Biochemist: The target is the DRBM domain of Aquifex aeolicus ribonuclease 3: DYKTILQEITQKRWKERPEYRLISVEGPHHKKKFIVEAKIKEYRTLGEGKSKKEAEQRAAEELIKLLEE

The starting antibody Fv, numbered sequentially along each chain, is: VH: QVQLVQSGAEVKKPGASVKVSCKASGYTSQSLLQHWVRQAPGQGLEWMGWIIPSFGSTNYAQKVQGRVTMTADTSTSTAYMDLRSLRSDDTAVYYCARPTQSEYSIVWGQGTTVTVSS VL: DIVMTQTPLSLSVTPGQPASISCKSSQSLLYSNGISYLYWYLQKPGQPPQLLIYEASNRASGVPDRFSGSGSGTDFTLKISRVEAEDVGIYYCMQDLQPPLTFGQGTKVEIK

Computed backbone of the complex, before any changes:
Amino acid sequence: DYKTILQEITQKRWKERPEYRLISVEGPHHKKKFIVEAKIKEYRTLGEGKSKKEAEQRAAEELIKLLEE
Amino acid sequence: QVQLVQSGAEVKKPGASVKVSCKASGYTSQSLLQHWVRQAPGQGLEWMGWIIPSFGSTNYAQKVQGRVTMTADTSTSTAYMDLRSLRSDDTAVYYCARPTQSEYSIVWGQGTTVTVSS
Amino acid sequence: DIVMTQTPLSLSVTPGQPASISCKSSQSLLYSNGISYLYWYLQKPGQPPQLLIYEASNRASGVPDRFSGSGSGTDFTLKISRVEAEDVGIYYCMQDLQPPLTFGQGTKVEIK
């Protein structure tokens, strides 16, 4: 669970939780695409998925990668 | 020192296509939105759409839907905007713009003038 | 689409005097995290737009402190405490809450 892993990292480093914002929901009802931004301090990444939760997980995964650089 | 450098000015006839490039230097993240915004002579700013270079996902303004394709080549840090079936009212300066990671700011390219005339 | 309405559309200011520009959105720009996704840009003659204010009230890097933004929800204001010659240009508000991203009509600021 990338959201849980990200929260553990950000709590350890900054004693803060990551934030998620829904950027857009696109496409027809049965093929919706969600784009979410994950943010901590000045760091931001995007994720996309078939649901808000999936997009959040993918955004969290990308942010973990960015923070590990 | 993030910079966006766009391709040069273009003069086109109605019905033609134009492809504008936008190359990023000093930039490391491909998971952020890149916007395209245009400005007709004497007019305000008009958002055309975005691309997420790492995913290839796009969102186009309704006015240009069906005539525009935005792409990105992450290996060269270059994004492209291809506008087809040009009309005289597509005459504008076309800008690319991207947020930065380090300054909580947005970087704009220098603009590409596209003139569509018969 | 969220409509952004700026007033005034033109402003002629004596150097050293204050200026104020209003921006109203057709629906709230306030997200559940408490942030209003409203941005101010200045486009100087012959240049691309440059960001002045992000998220309603925060100055972008390198922007002088004579520029300030305020407001939340649907009503926003950009203030310049003392207008200088370098502040000449067209000011735009923009919303980034949801696509399509939309701009106000612009406010042209000139020196008297």
């Amino acid at each position: 669970d990338y959201k849980t892993i990200l929260q553990e990292i950000t709590q350890k480093r900054w004693k803060e939780r990551p934030e998620y914002r829904l950027i857009s929901v696109e496409g027809p009802h049965h093929k919706k695409k969600f784009i979410v931004e994950a943010k901590i301090k000045e760091y931001r990444t995007l994720g996309e998925g078939k649901s808000k939760k999936e997009a959040e997980q993918r955004a969290a995964e990308e942010l973990i990668k960015l923070l590990e650089e | 020192q993030v910079q966006l450098v766009q391709s040069g000015a273009e003069v086109k006839k109605p019905g033609a296509s134009v492809k504008v490039s936008c190359k990023a230097s000093g930039y490391t993240s491909q998971s952020l939105l890149q916007h395209w915004v245009r400005q007709a002579p004497g007019q305000g700013l008009e958002w055309m759409g975005w691309i997420i270079p790492s995913f290839g996902s796009t969102n186009y303004a309704q006015k240009v839907q069906g005539r525009v394709t935005m792409t990105a080549d992450t290996s060269t840090s270059t994004a492209y905007m291809d506008l087809r079936s040009l009309r005289s009212d597509d005459t504008a300066v076309y800008y690319c713009a991207r947020p930065t990671q380090s300054e909580y700011s947005i970087v704009w390219g220098q603009g590409t003038t596209v003139t569509v005339s018969s | 689409d969220i409509v952004m309405t700026q007033t005034p559309l033109s402003l002629s200011v004596t150097p050293g005097q204050p200026a104020s520009i209003s921006c109203k959105s057709s629906q709230s720009l306030l997200y559940s995290n408490g942030i209003s996704y409203l941005y101010w840009y200045l486009q100087k003659p012959g240049q691309p737009p440059q960001l002045l204010i992000y998220e309603a009230s925060n100055r972008a890097s390198g922007v002088p402190d004579r520029f300030s933004g305020s407001g939340s929800g649907t009503d926003f204001t950009l203030k310049i405490s003392r207008v200088e010659a370098e502040d000449v240009g067209i000011y735009y508000c923009m919303q980034d809450l949801q696509p399509p991203l939309t701009f106000g009509q612009g406010t042209k600021v000139e020196i008297k």

Structural biologist: Every structure, and every verdict on whether binding rises, falls or holds, is computed rather than measured.

Biochemist: Writing H: and L: for the binder's heavy and light chains, and leaving target residues unprefixed, how would H:Tyr104Met fare against the start?

Structural biologist: The tyrosine, in CDR-H3, only grazes Lys39 and Arg44. Methionine is predicted to do far better, giving a new running best. It settles against Glu42 and Arg44, although H:Leu32 loses Arg44. A flexible chain probably fits between these long side chains better than a rigid ring.

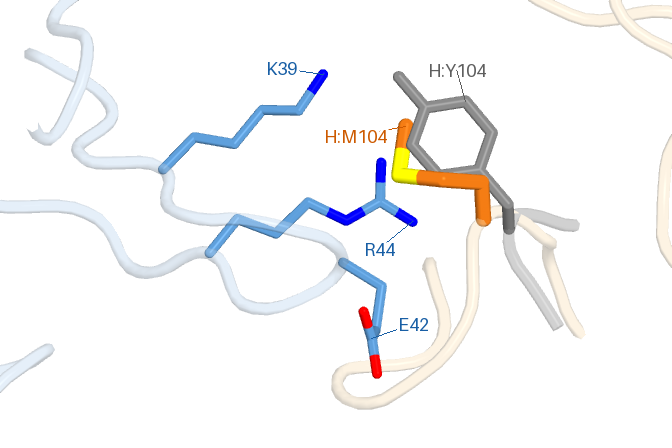
H:Tyr104Met beside Lys39, Glu42 and Arg44, with the old side chain gray, the new one orange and target residues blue. In every panel, a dashed line is a polar contact in that particular model; some don't hold up in repeat predictions, and the text doesn't count them.

Biochemist: Can H:Ser31Lys, H:Gln34Asn, H:Glu103Leu and L:Leu97Val together be regarded as beneficial?

Structural biologist: In CDR-H1, H:Ser31 hydrogen-bonds to Glu62 and the Leu46 backbone, while H:Gln34 has no lasting contact. H:Glu103 brushes Glu42 and Arg44, and L:Leu97 in CDR-L3 brushes Arg21 and Ile23. Yes, predicted binding improves, and all four carry forward.

H:Lys31 forms a salt bridge with Glu62. H:Leu103 lies against Lys39, Glu42 and Arg44, and backbone hydrogen bonds join it to Glu42 and H:Gln101 to Arg44. Removing a negative charge near Glu42 plausibly helps, but no substitution can take individual credit.

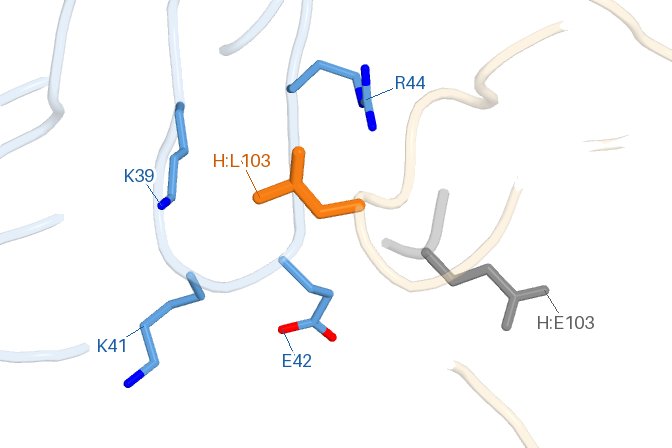
H:Glu103Leu near Lys39, Lys41, Glu42 and Arg44, with the old binder overlaid on the new pose.

Biochemist: Do H:Leu32Gln, H:Ser102Glu, L:Ile35Tyr and L:Pro99Phe push modelled affinity up or down?

Structural biologist: H:Leu32 rests on Thr45 and Leu46, and L:Ile35 on Lys39. H:Ser102 skims Glu42 and Arg44, and L:Pro99 skims Ile23. Predicted affinity goes down, so the set is dropped. The new rings reach Glu19, Lys39 and Ile23, and H:Gln32 bonds to the Arg44 backbone, but H:Thr100 and H:Gln101 lose their backbone bonds to Arg44. That, with the lost leucine packing, may outweigh the gains.

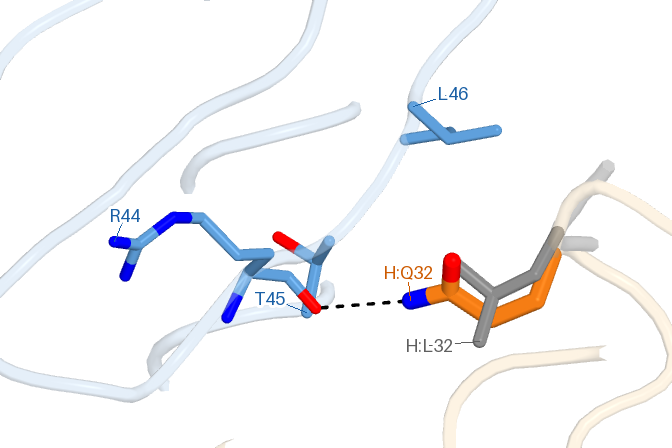
H:Leu32Gln beside Arg44, Thr45 and Leu46.

Biochemist: Were the binder to carry H:Ser102Ile and H:Leu103Ser, how would it fare?

Structural biologist: The serine hardly engages, whereas the leucine covers Lys39, Glu42 and Arg44. The prediction is on par with the running best, which stays. H:Ile102 reaches Tyr43 and Leu66, H:Ser103 keeps the backbone bond to Glu42, and H:Met104 takes over Lys39 and Arg44, perhaps compensating for the leucine.

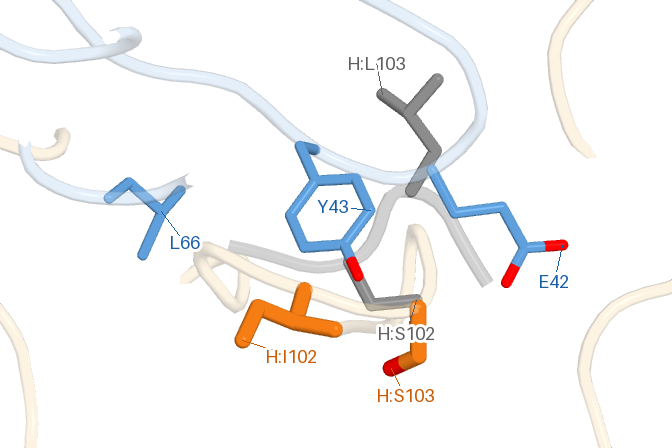
H:Leu103Ser and H:Ser102Ile near Glu42, Tyr43 and Leu66, with the old binder overlaid on the new pose.

Biochemist: Is H:Ser102Val alone beneficial?

Structural biologist: It replaces that same light touch on Glu42 and Arg44. No, the predictions suggest it is probably detrimental, and serine stays. Valine meets Tyr43 and Leu66, but H:Leu103 loses its packing, which H:Met104 only partly replaces. These neighbors may compete for a good fit.

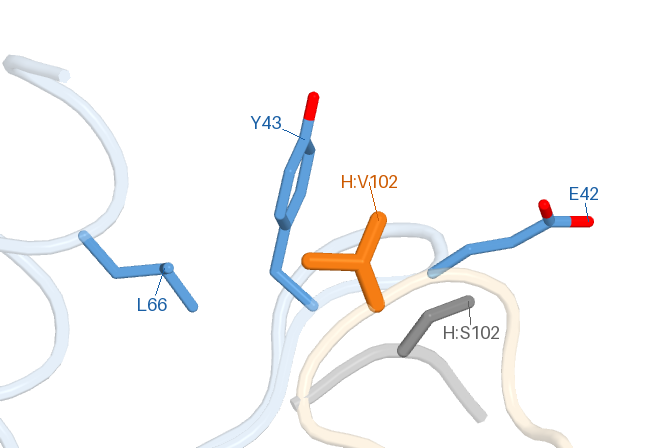
H:Ser102Val with Glu42, Tyr43 and Leu66.

Biochemist: Which way does L:Ser36Asn move computed affinity?

Structural biologist: This CDR-L1 serine has no stable partner on the target. Neither way, by the predictions, so the substitution isn't kept. Asparagine finds no partner either, which likely explains the indifference.

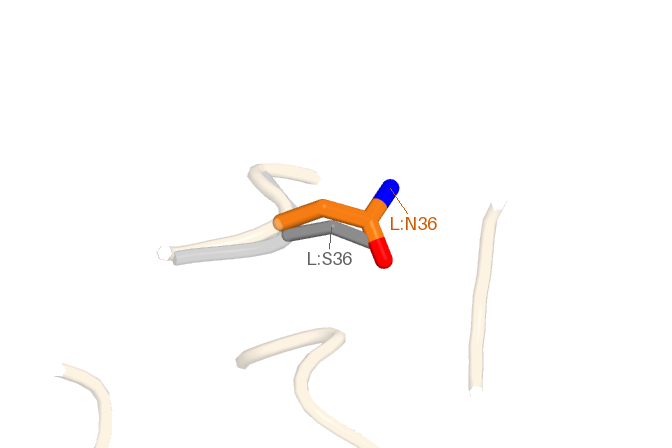
L:Ser36Asn, with no target residue near enough to draw.

Biochemist: How would H:Ile106Val compare with the running best?

Structural biologist: This CDR-H3 isoleucine makes no persistent target contact. Valine is predicted to be slightly better and is kept. It doesn't engage the target either, so the contacts don't explain the gain.

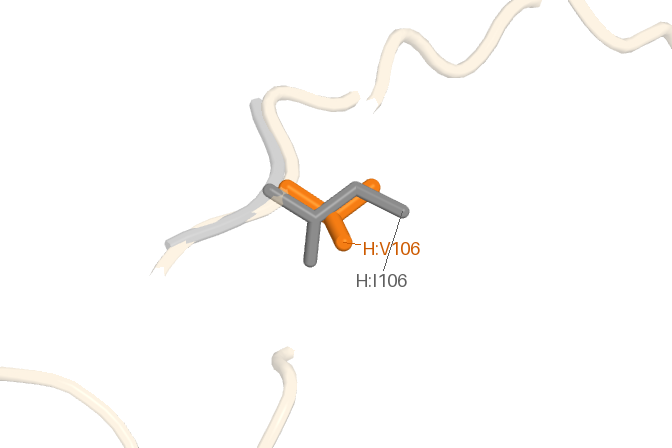
H:Ile106Val, with no target residue near enough to draw.

Biochemist: Do H:Pro99Glu, H:Ser102Ile, L:Ser36Asn and L:Ala60Thr benefit engagement?

Structural biologist: Both CDR-H3 residues graze Arg44, the serine also Glu42, while the light-chain pair have no firm contact. No, the set is computed to be inconsequential and is left behind. H:Glu99 forms a salt bridge with Arg44 and H:Ile102 meets Tyr43 and Leu66. However, the glutamate approaches the like-charged Glu37, and H:Leu103 leaves Lys39 and Glu42, so the effects may cancel.

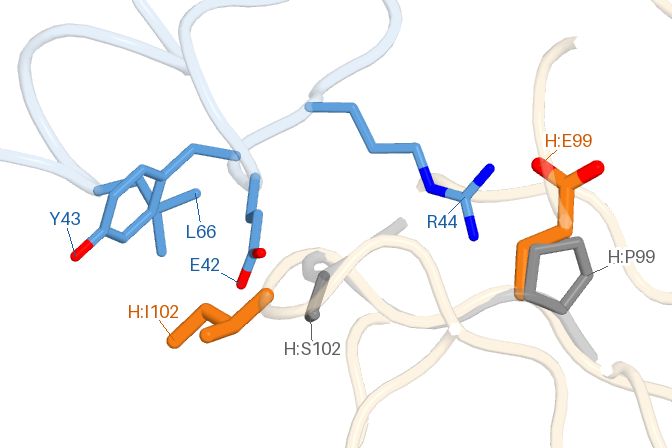
H:Ser102Ile and H:Pro99Glu with Glu42, Tyr43, Arg44 and Leu66.

Biochemist: Would H:Ser57Tyr, H:Thr58Tyr, H:Ser102Tyr and L:Asn33Thr raise or lower the predicted affinity?

Structural biologist: In CDR-H2, H:Ser57 hydrogen-bonds to Lys33 and H:Thr58 brushes Glu26. H:Ser102 skims Glu42 and Arg44, and L:Asn33 skims Glu19 through Arg21. The substitutions are expected to lower it, and none is kept. H:Tyr57 contacts Lys33, Ile35 and Glu48, and H:Tyr102 contacts Tyr43 and Arg44. Yet H:Leu32 loses Thr45, H:Trp50 loses Ile23 and H:Phe55 loses Leu46, suggesting that the added bulk disturbs existing packing.

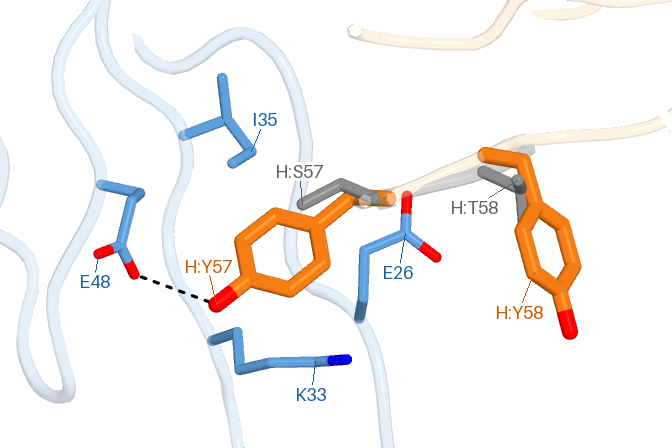
H:Ser57Tyr and H:Thr58Tyr with Glu26, Lys33, Ile35 and Glu48.

Biochemist: How would the binder fare with H:Pro99Glu and L:Leu101Asn?

Structural biologist: The proline just reaches Arg44, and the CDR-L3 leucine has no regular contact. The pair is predicted to do slightly better and joins the running best. H:Glu99 again lies against Arg44 in a salt bridge, and H:Ser57 gains a hydrogen bond to Glu26. The bridge may help, tempered by nearby Glu37, though L:Asn101 could contribute without engaging the target.

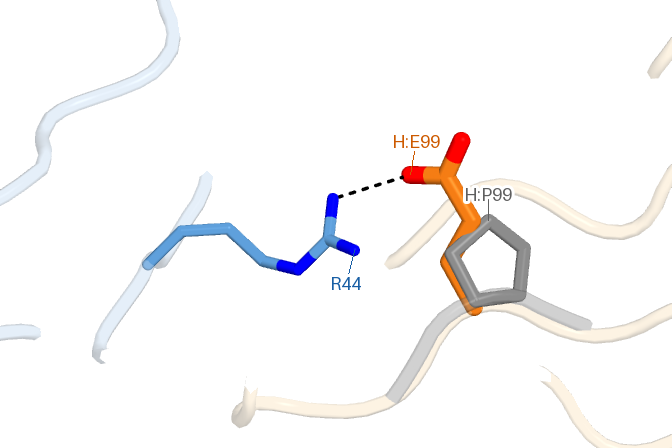
H:Pro99Glu beside Arg44.

Biochemist: Can L:Pro99Ala be considered beneficial?

Structural biologist: This CDR-L3 proline now has no sustained target contact. No, the modelled effect is negligible, and proline stays. Alanine doesn't engage either, and contact shifts elsewhere apparently balance out.

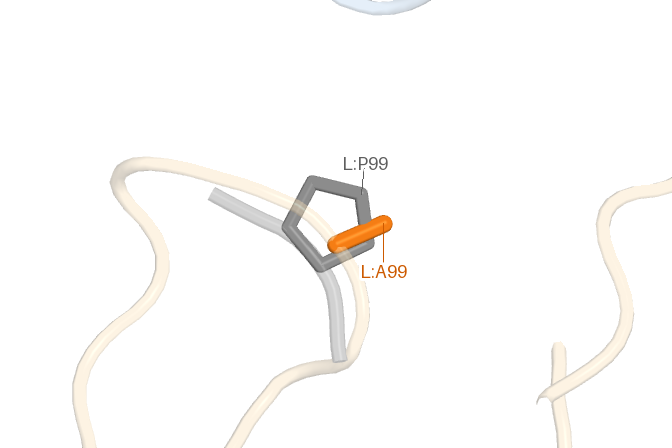
L:Pro99Ala, with no target residue near enough to draw.

Biochemist: Do H:Leu33Pro, H:Thr100Leu, H:Ser102Val and L:Ala60His send the expected affinity up or down?

Structural biologist: H:Leu33 leans on Leu46, the H:Thr100 backbone bonds to Arg44, H:Ser102 grazes Glu42 and Arg44, and L:Ala60 in CDR-L2 is unengaged. Neither direction, the predictions suggest, so the running best stands. H:Pro33 and H:Leu100 preserve the old contacts. H:Val102 meets Tyr43, while Lys39 and Glu42 pass from H:Leu103 to H:Met104, seemingly an even exchange here.

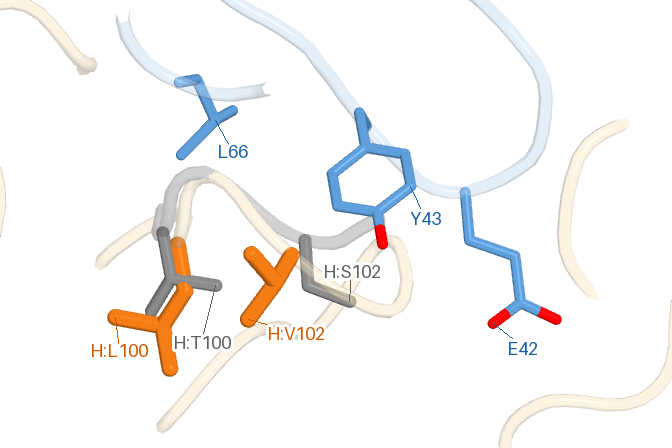
H:Ser102Val and H:Thr100Leu with Glu42, Tyr43 and Leu66.

Biochemist: And how would H:Thr100Leu fare alone?

Structural biologist: Threonine holds Arg44 through its backbone. Leucine is expected to be on par and isn't adopted. The bond survives, presumably because it doesn't involve the substituted side chain.

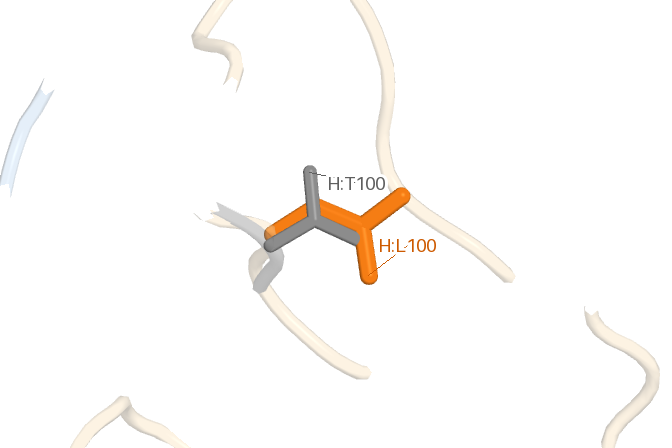
H:Thr100Leu, with no target residue near enough to draw.

Biochemist: Are H:Lys31Ser and L:Tyr31Asp beneficial together?

Structural biologist: The lysine pairs with Glu62, while the CDR-L1 tyrosine lies along Arg21 and bonds to the Leu22 backbone. No, predicted binding is about the same, and neither substitution is kept. Those interactions disappear, leaving H:Ser31 brushing Leu46. New contacts of L:Asn33 with Glu19 and L:Tyr37 with Lys39, plus relief of the repulsion between H:Glu99 and Glu37, may compensate.

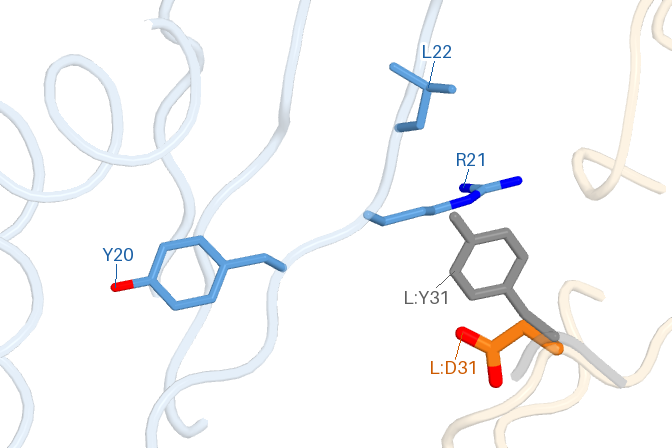
L:Tyr31Asp with Tyr20, Arg21 and Leu22.

Biochemist: Which design is best overall?

Structural biologist: The one carrying H:Ser31Lys, H:Gln34Asn, H:Pro99Glu, H:Glu103Leu, H:Tyr104Met, H:Ile106Val, L:Leu97Val and L:Leu101Asn. It is predicted to bind far better than the start, with a confidently modelled interface. Its sequence is: VH: QVQLVQSGAEVKKPGASVKVSCKASGYTSQKLLNHWVRQAPGQGLEWMGWIIPSFGSTNYAQKVQGRVTMTADTSTSTAYMDLRSLRSDDTAVYYCARETQSLMSVVWGQGTTVTVSS VL: DIVMTQTPLSLSVTPGQPASISCKSSQSLLYSNGISYLYWYLQKPGQPPQLLIYEASNRASGVPDRFSGSGSGTDFTLKISRVEAEDVGIYYCMQDVQPPNTFGQGTKVEIK

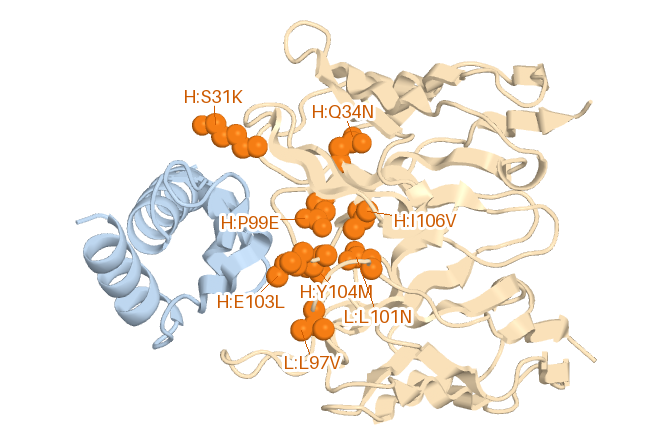
The final complex, with the target pale blue, the binder pale orange and side chains that differ from the start as orange spheres.

Biochemist: So what does this target want from a binder?

Structural biologist: The predictions favor a CDR-H3 fitted along Lys39, Glu42 and Arg44. The clearest preference is flexible methionine over tyrosine at H:104. Beside it go backbone hydrogen bonds from H:100, H:101 and H:103, a nonpolar H:Leu103 and an acidic H:Glu99 facing Arg44, though those side chains are supported only in combinations.

They also favor preserving the hydrophobic cover of H:Leu32, H:Leu33, H:Ile52 and H:Phe55 around Leu46. In the light chain, L:Tyr37 and L:Asp96 hold Arg21 and L:Glu55 pairs with Lys39, although no trial tests them. H:Lys31 and L:Tyr31 appear replaceable, at least jointly.

A small serine suffices at H:102, since no design with a larger residue there comes out ahead. The predictions discourage the sets that add several aromatic rings, where new contacts come at the expense of packing around Leu46 or backbone bonds to Arg44.